Reading a strand-and-helix site on a TusA-family protein, one mutation at a time

Arg28 is the residue to notice first. It lies on a strand of the target, where its positive charge invites an acidic partner. Beside it run Val27, Leu29 and Asp30, and next to the strand is a helix offering Leu42, Phe44, Gln45, Ala46, Lys48 and Gln49. A binder here meets greasy patches, charges and exposed backbone all at once.

The target is a bacterial sulfurtransferase TusA family protein. The binder is an antibody Fv, with chains VH and VL, each numbered sequentially from its first residue.

Target: MSSKDQTDSVKTAPSPSVEAATLVPDVRLDAGLSGCGELTLLIFQAMKQLAPGQTLEVLAYDLAASVDIPAWCRQTRNSLLITDLATRPQRFVIQKQR

Starting template: VH: QVQLQESGPGLVKPSETLSLTCTVSGGSVTSSDYLWGWIRQPPGKGLEWIGSIYLGLIEYYNPSLKSRVTISVDTSKNQFSLKMNSMTAADTAVYYCARAGVEQPGDDEPNILLGFDYWGQGTLVTVSS VL: QSALTQPPSVSGAPGQRVAISCTGSSANIDADSEFHWYQQLPRTAPKLLIYGNSKRASGVPDRFSGSQSGTSASLVITGLQPEDEADYFCQSTINSITRIVFGTGTKVTVL

In the starting model, VH Glu59 forms a salt bridge with target Arg28, and VH Leu57 pairs backbone to backbone with target Asp30. VL CDR3 reaches Gln49 and Gln54. Structures and effects alike are computed, the effects by comparing how a structure prediction model rates each interface; nothing was measured. A variant replaces the template only when it is predicted to be better.

Describe the change in predicted affinity resulting from VL serine 96 to leucine, in CDR3.

Prediction: Predicted affinity rises, and this variant becomes the template. Ser96 hydrogen-bonds to target Gln49 and packs against it; Leu96 only grazes it. Neighbouring VL Asn95 gains a side-chain hydrogen bond to the Gln49 backbone, which may compensate, though the contacts don't fully explain the gain.

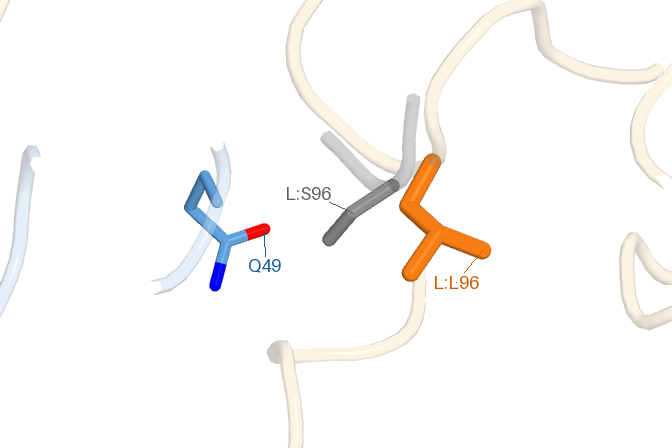
VL serine 96 to leucine beside target Gln49, with the old side chain gray, the new one orange and the target blue. These views use one predicted model apiece and draw its polar contacts as dashes; the text goes by what most predictions agree on, which may be fewer bonds.

Rate VH isoleucine 58 to leucine, in CDR2, as positive, negative or null for affinity.

Prediction: Negative, most likely. Ile58 packs on target Gln45 and Ala46, while Leu58 shifts to Leu29 and Ala46. Nearby, Leu55 loses Leu42, Leu57 loses its packing on Asp30, and Lys66 loses a hydrogen bond to the Asp26 backbone. Both side chains are greasy and alike in size, so the difference is probably one of shape.

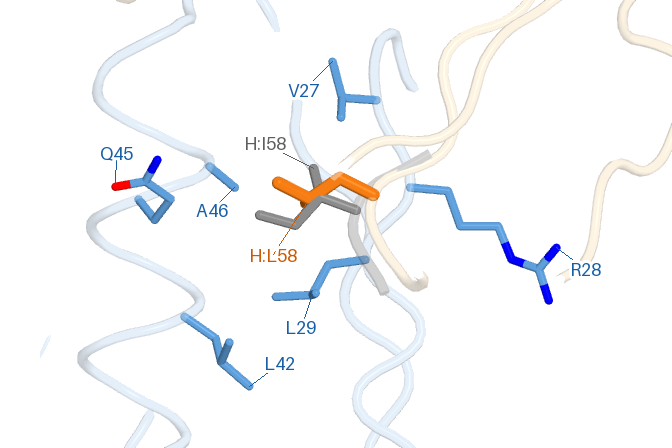
VH isoleucine 58 to leucine, near target Leu29, Gln45 and Ala46.

Would VH tyrosine 60 to phenylalanine (CDR2) together with VL isoleucine 97 to asparagine (CDR3) be a gain or a loss for binding to the target?

Prediction: A gain, and the pair is carried forward. Tyr60 packs on target Val27; Phe60 packs on Val27 and Gln49. Ile97 leaves its packing on Gln49, and Asn97 hardly meets it. VL Thr98 gains a hydrogen bond to Gln54, while Asn95 loses its own. Dropping a hydroxyl beside greasy Val27 may help, but the two mutations can't be credited separately.

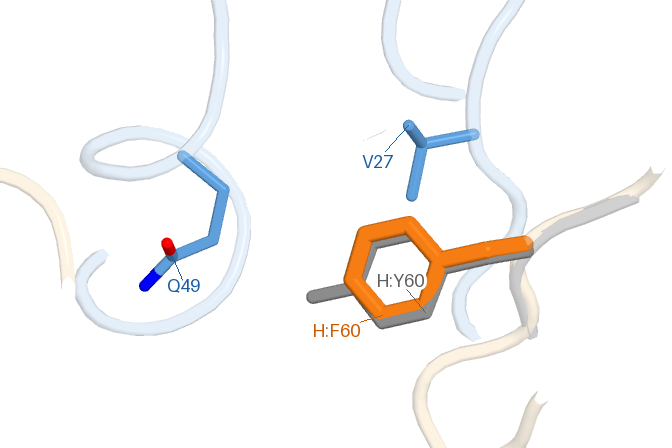
VH tyrosine 60 to phenylalanine, near target Val27 and Gln49.

Characterise the binding outcome of VH leucine 55 to serine (CDR2) with VH glycine 106 to glutamate (CDR3).

Prediction: Unchanged binding. Leu55 packs on target Gln45, and Ser55 makes no steady contact. Gly106 gives up its backbone hydrogen bond to Lys48. In return, VH Lys66 forms a salt bridge with target Asp26, and the Asp107 backbone bonds to Lys48. These new polar contacts may offset the losses.

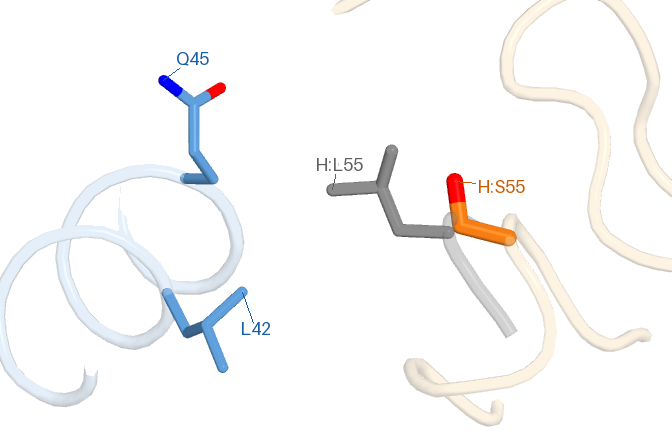
VH leucine 55 to serine, near target Leu42 and Gln45.

Describe the change in predicted affinity resulting from VL leucine 96 to serine, which undoes the first mutation in the current template.

Prediction: Predicted affinity holds steady. Leu96 now packs on target Gln49 and Ala51, and Ser96 only brushes that area. VH Asp107 and Pro110 pick up packing on Phe44 and Gln49 respectively, which may make up the difference. The earlier advantage of leucine seems to depend on its surroundings.

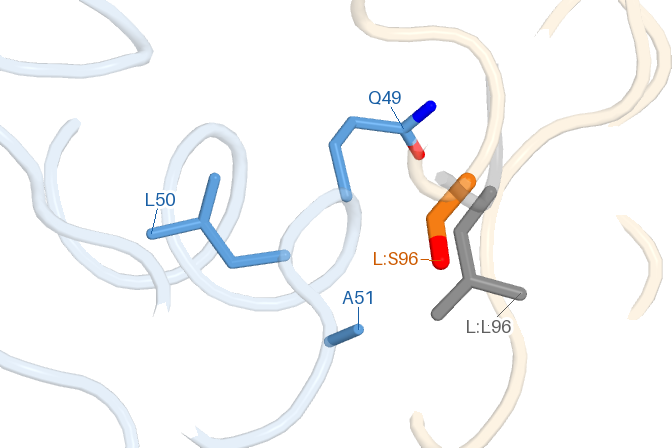
VL leucine 96 to serine, near target Gln49, Leu50 and Ala51.

Rate VH aspartate 107 to glutamate, in CDR3, as positive, negative or null for affinity.

Prediction: Null, most likely. Either residue makes only light contact with target Phe44 and Lys48. The negative charge is kept and the side chain is just slightly longer, so little change is a reasonable result.

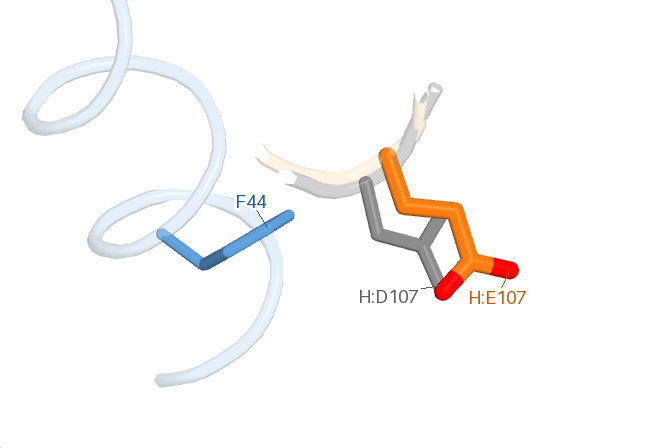
VH aspartate 107 to glutamate, near target Phe44.

Would VH tyrosine 54 to lysine with VH leucine 57 to glycine, both in CDR2, be a gain or a loss for binding to the target?

Prediction: A loss, and a large one. Tyr54 touches target Gln45 only lightly, but Leu57 pairs with the Asp30 backbone and packs on Ala31 and Leu42. In the variant, neither residue can be placed reliably. Glycine removes a greasy side chain and adds flexibility, a likely contributor, though the pair doesn't show which mutation does the harm.

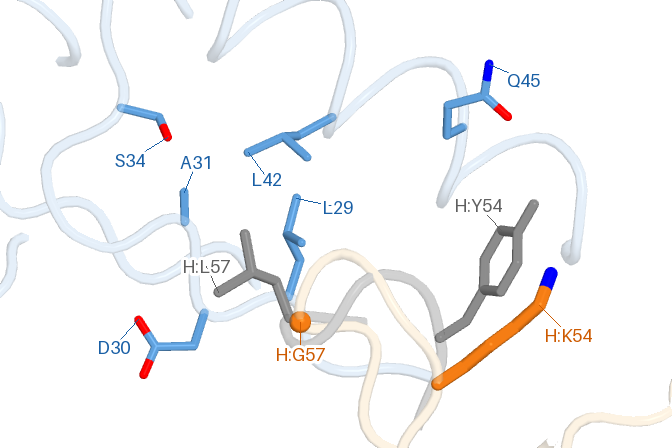
VH tyrosine 54 to lysine and leucine 57 to glycine, near target Asp30, Ala31, Leu42 and Gln45.

Characterise the binding outcome of VH asparagine 111 to isoleucine with VL leucine 96 to serine, both in CDR3 loops.

Prediction: Unchanged binding. Ile111 loses the side-chain hydrogen bond to target Lys48 but keeps the backbone bond to Gln49 and the packing there. Ser96 again gives up Leu96's packing on Gln49 and Ala51. The retained contacts at Gln49 may be what holds this corner together.

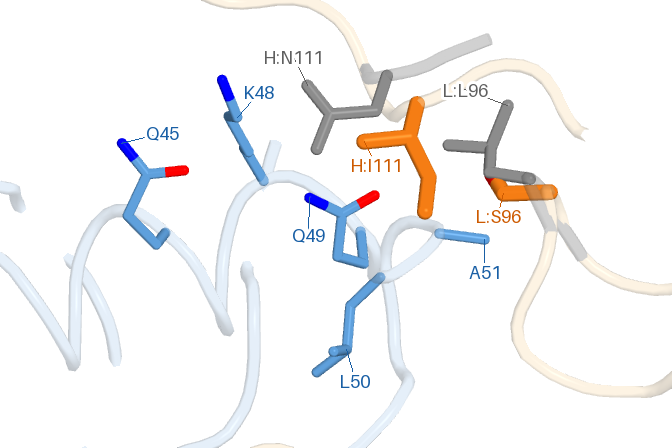
VH asparagine 111 to isoleucine and VL leucine 96 to serine, near target Lys48, Gln49 and Ala51.

Describe the change in predicted affinity resulting from VH leucine 55 to glycine with VH phenylalanine 60 to tyrosine, both in CDR2.

Prediction: Predicted affinity falls sharply. Gly55 loses the packing on target Gln45, and Tyr60 keeps Val27 but not Gln49. Serine at 55 was tolerated in another pair, so the missing leucine is not an obvious culprit by itself; glycine's flexibility may matter, but the two effects can't be separated.

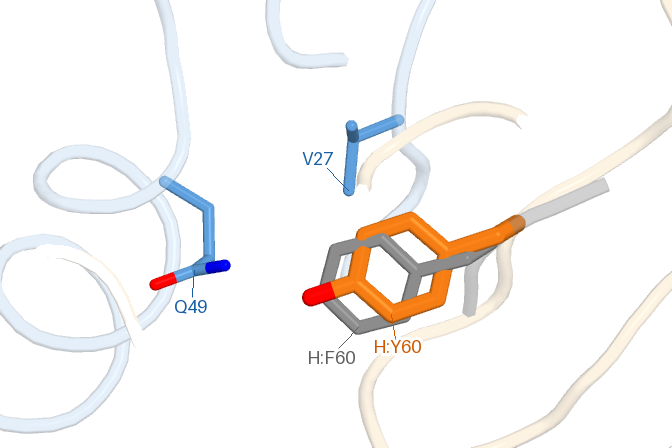
VH phenylalanine 60 to tyrosine, near target Val27 and Gln49.

Rate VL threonine 98 to isoleucine, in CDR3, as positive, negative or null for affinity.

Prediction: Null, most likely. Thr98 packs on target Val27 and Gln49 and hydrogen-bonds to Gln54. Ile98 loses that bond, keeps the packing and adds Leu50. Extra greasy contact probably pays for the lost polar one.

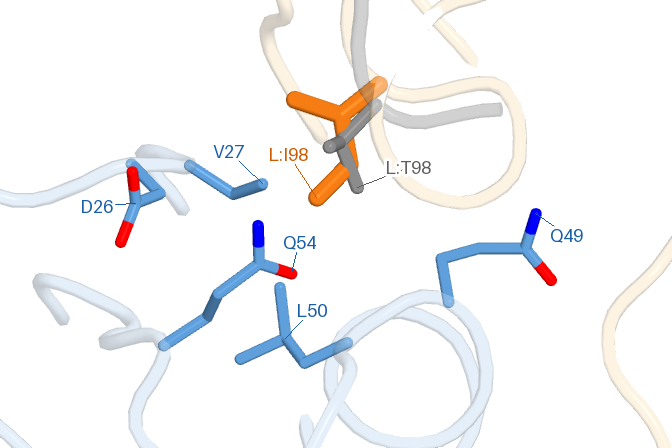
VL threonine 98 to isoleucine, near target Val27, Gln49, Leu50 and Gln54.

Would VH proline 110 to phenylalanine, in CDR3, be a gain or a loss for binding to the target?

Prediction: A loss. Pro110 lies lightly against target Lys48 and Gln49, whereas Phe110 packs on Lys48. More contact, yet a poorer result: the contacts don't explain it, though the ring's bulk may disturb the loop.

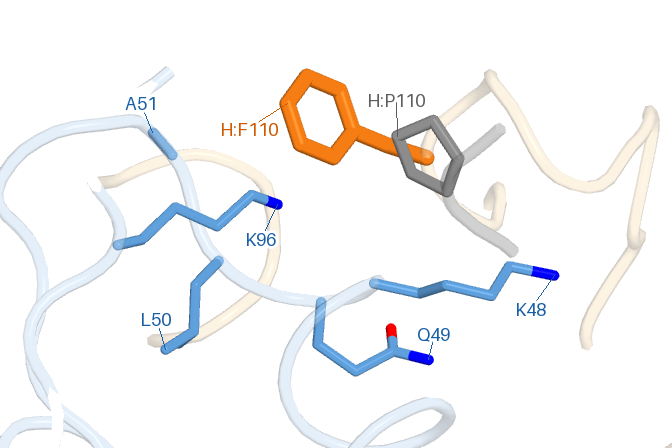
VH proline 110 to phenylalanine, near target Lys48 and Gln49.

Characterise the binding outcome of VH leucine 57 to arginine, in CDR2.

Prediction: Improved binding, by a wide margin, and this variant becomes the template. Arg57 keeps the backbone pairing with target Asp30 and the packing on Ala31 and Leu42. Its side chain adds a hydrogen bond to the Asp30 backbone, and VH Leu55 regains Leu42. A positive charge near acidic Asp30 probably helps too.

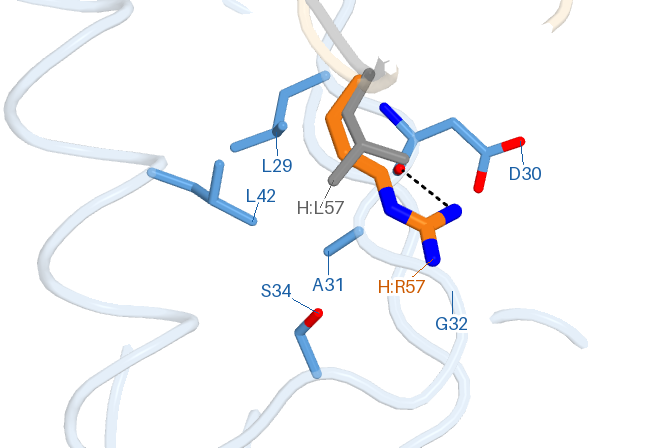
VH leucine 57 to arginine, near target Asp30, Ala31 and Leu42.

Describe the change in predicted affinity resulting from VH aspartate 107 to glutamate with VL asparagine 95 to glutamine, both in CDR3 loops.

Prediction: Predicted affinity holds steady. Glu107 still makes only light contact with target Phe44 and Lys48. Gln95 keeps the packing on Gln54 and adds a hydrogen bond, while VH Leu55 loses Leu42. Both swaps preserve charge or polarity, which fits a small effect.

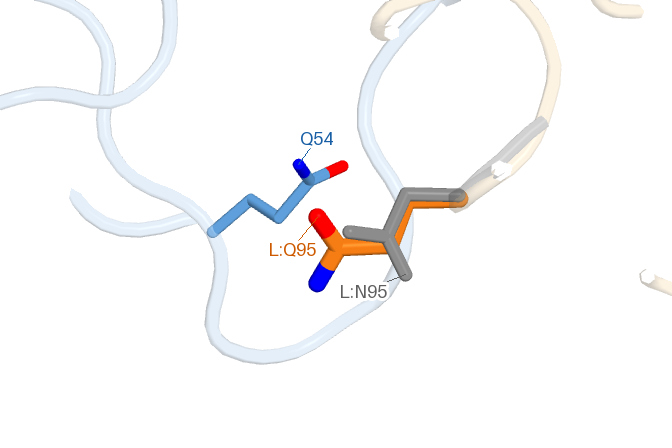
VL asparagine 95 to glutamine, near target Gln54.

Rate VH aspartate 107 to threonine with VL threonine 98 to glutamine, both in CDR3 loops, as positive, negative or null for affinity.

Prediction: Negative, most likely. Thr107 stays at the edge of target Phe44 and Lys48. Gln98 keeps Val27 and Gln54 and bonds to the Gln49 backbone, but no longer packs on Gln49. Losing a negative charge near Lys48 may hurt, though the pair leaves the cause open.

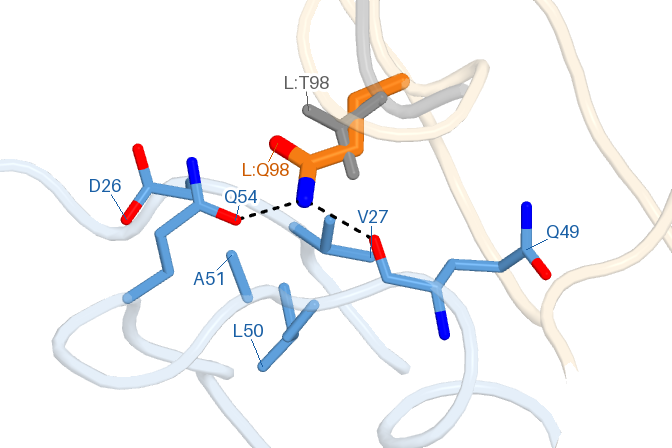
VL threonine 98 to glutamine, near target Val27, Gln49 and Gln54.

Would VL leucine 96 to methionine, in CDR3, be a gain or a loss for binding to the target?

Prediction: Neither one. Leu96 packs on target Leu50 and Ala51; Met96 does the same and adds Gln49. The two are similar in size and greasiness, which probably explains the tie.

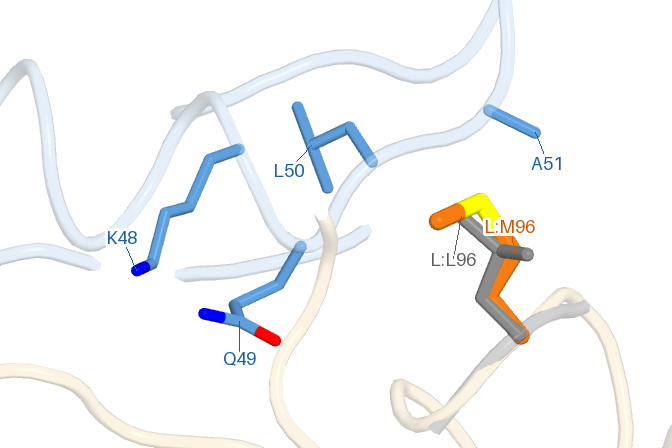
VL leucine 96 to methionine, near target Gln49, Leu50 and Ala51.

The best design overall is therefore the template with VH Arg57 and Phe60 and VL Leu96 and Asn97, predicted to be far better than the start.

Final design: VH: QVQLQESGPGLVKPSETLSLTCTVSGGSVTSSDYLWGWIRQPPGKGLEWIGSIYLGRIEFYNPSLKSRVTISVDTSKNQFSLKMNSMTAADTAVYYCARAGVEQPGDDEPNILLGFDYWGQGTLVTVSS VL: QSALTQPPSVSGAPGQRVAISCTGSSANIDADSEFHWYQQLPRTAPKLLIYGNSKRASGVPDRFSGSQSGTSASLVITGLQPEDEADYFCQSTINLNTRIVFGTGTKVTVL

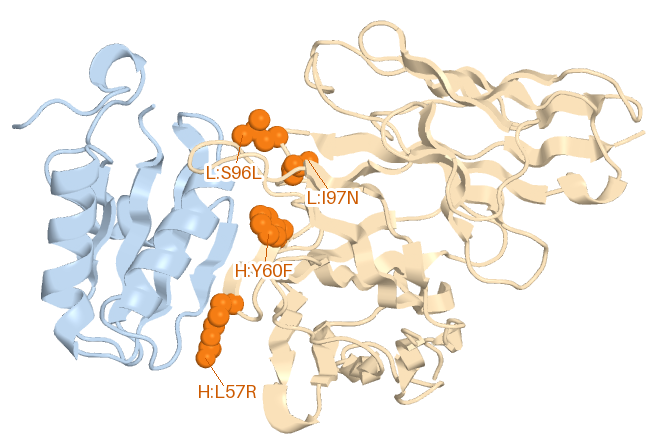
The whole final complex, with the target pale blue, the binder pale orange and the side chains that differ from the start as orange spheres.

What does this target want from a binder? The predictions favor a VH CDR2 that carries much of the interface. At 57, arginine suits the Asp30 edge best, and glycine is best avoided, though it was tried only alongside another mutation. At 58, isoleucine is preferred to leucine against the helix. At 60, an aromatic ring belongs over Val27; phenylalanine looks favorable, but only from paired mutations. At 55, leucine is a sensible choice and glycine a risk, again from a pair. Glu59, facing Arg28, was never varied, but its charge suits that spot.

The CDR3 loops are more forgiving. VH 107 accepts either acid, while threonine is doubtful. VH 110 should stay proline rather than take on a bulky ring. VL 98 works as threonine or isoleucine, VL 95 as asparagine or probably glutamine, and VL 96 tolerates leucine, methionine or serine in the later template. Across the site, the predictions favor keeping the backbone pairing at Asp30, matching charges, and distrusting extra contact as proof of a better fit.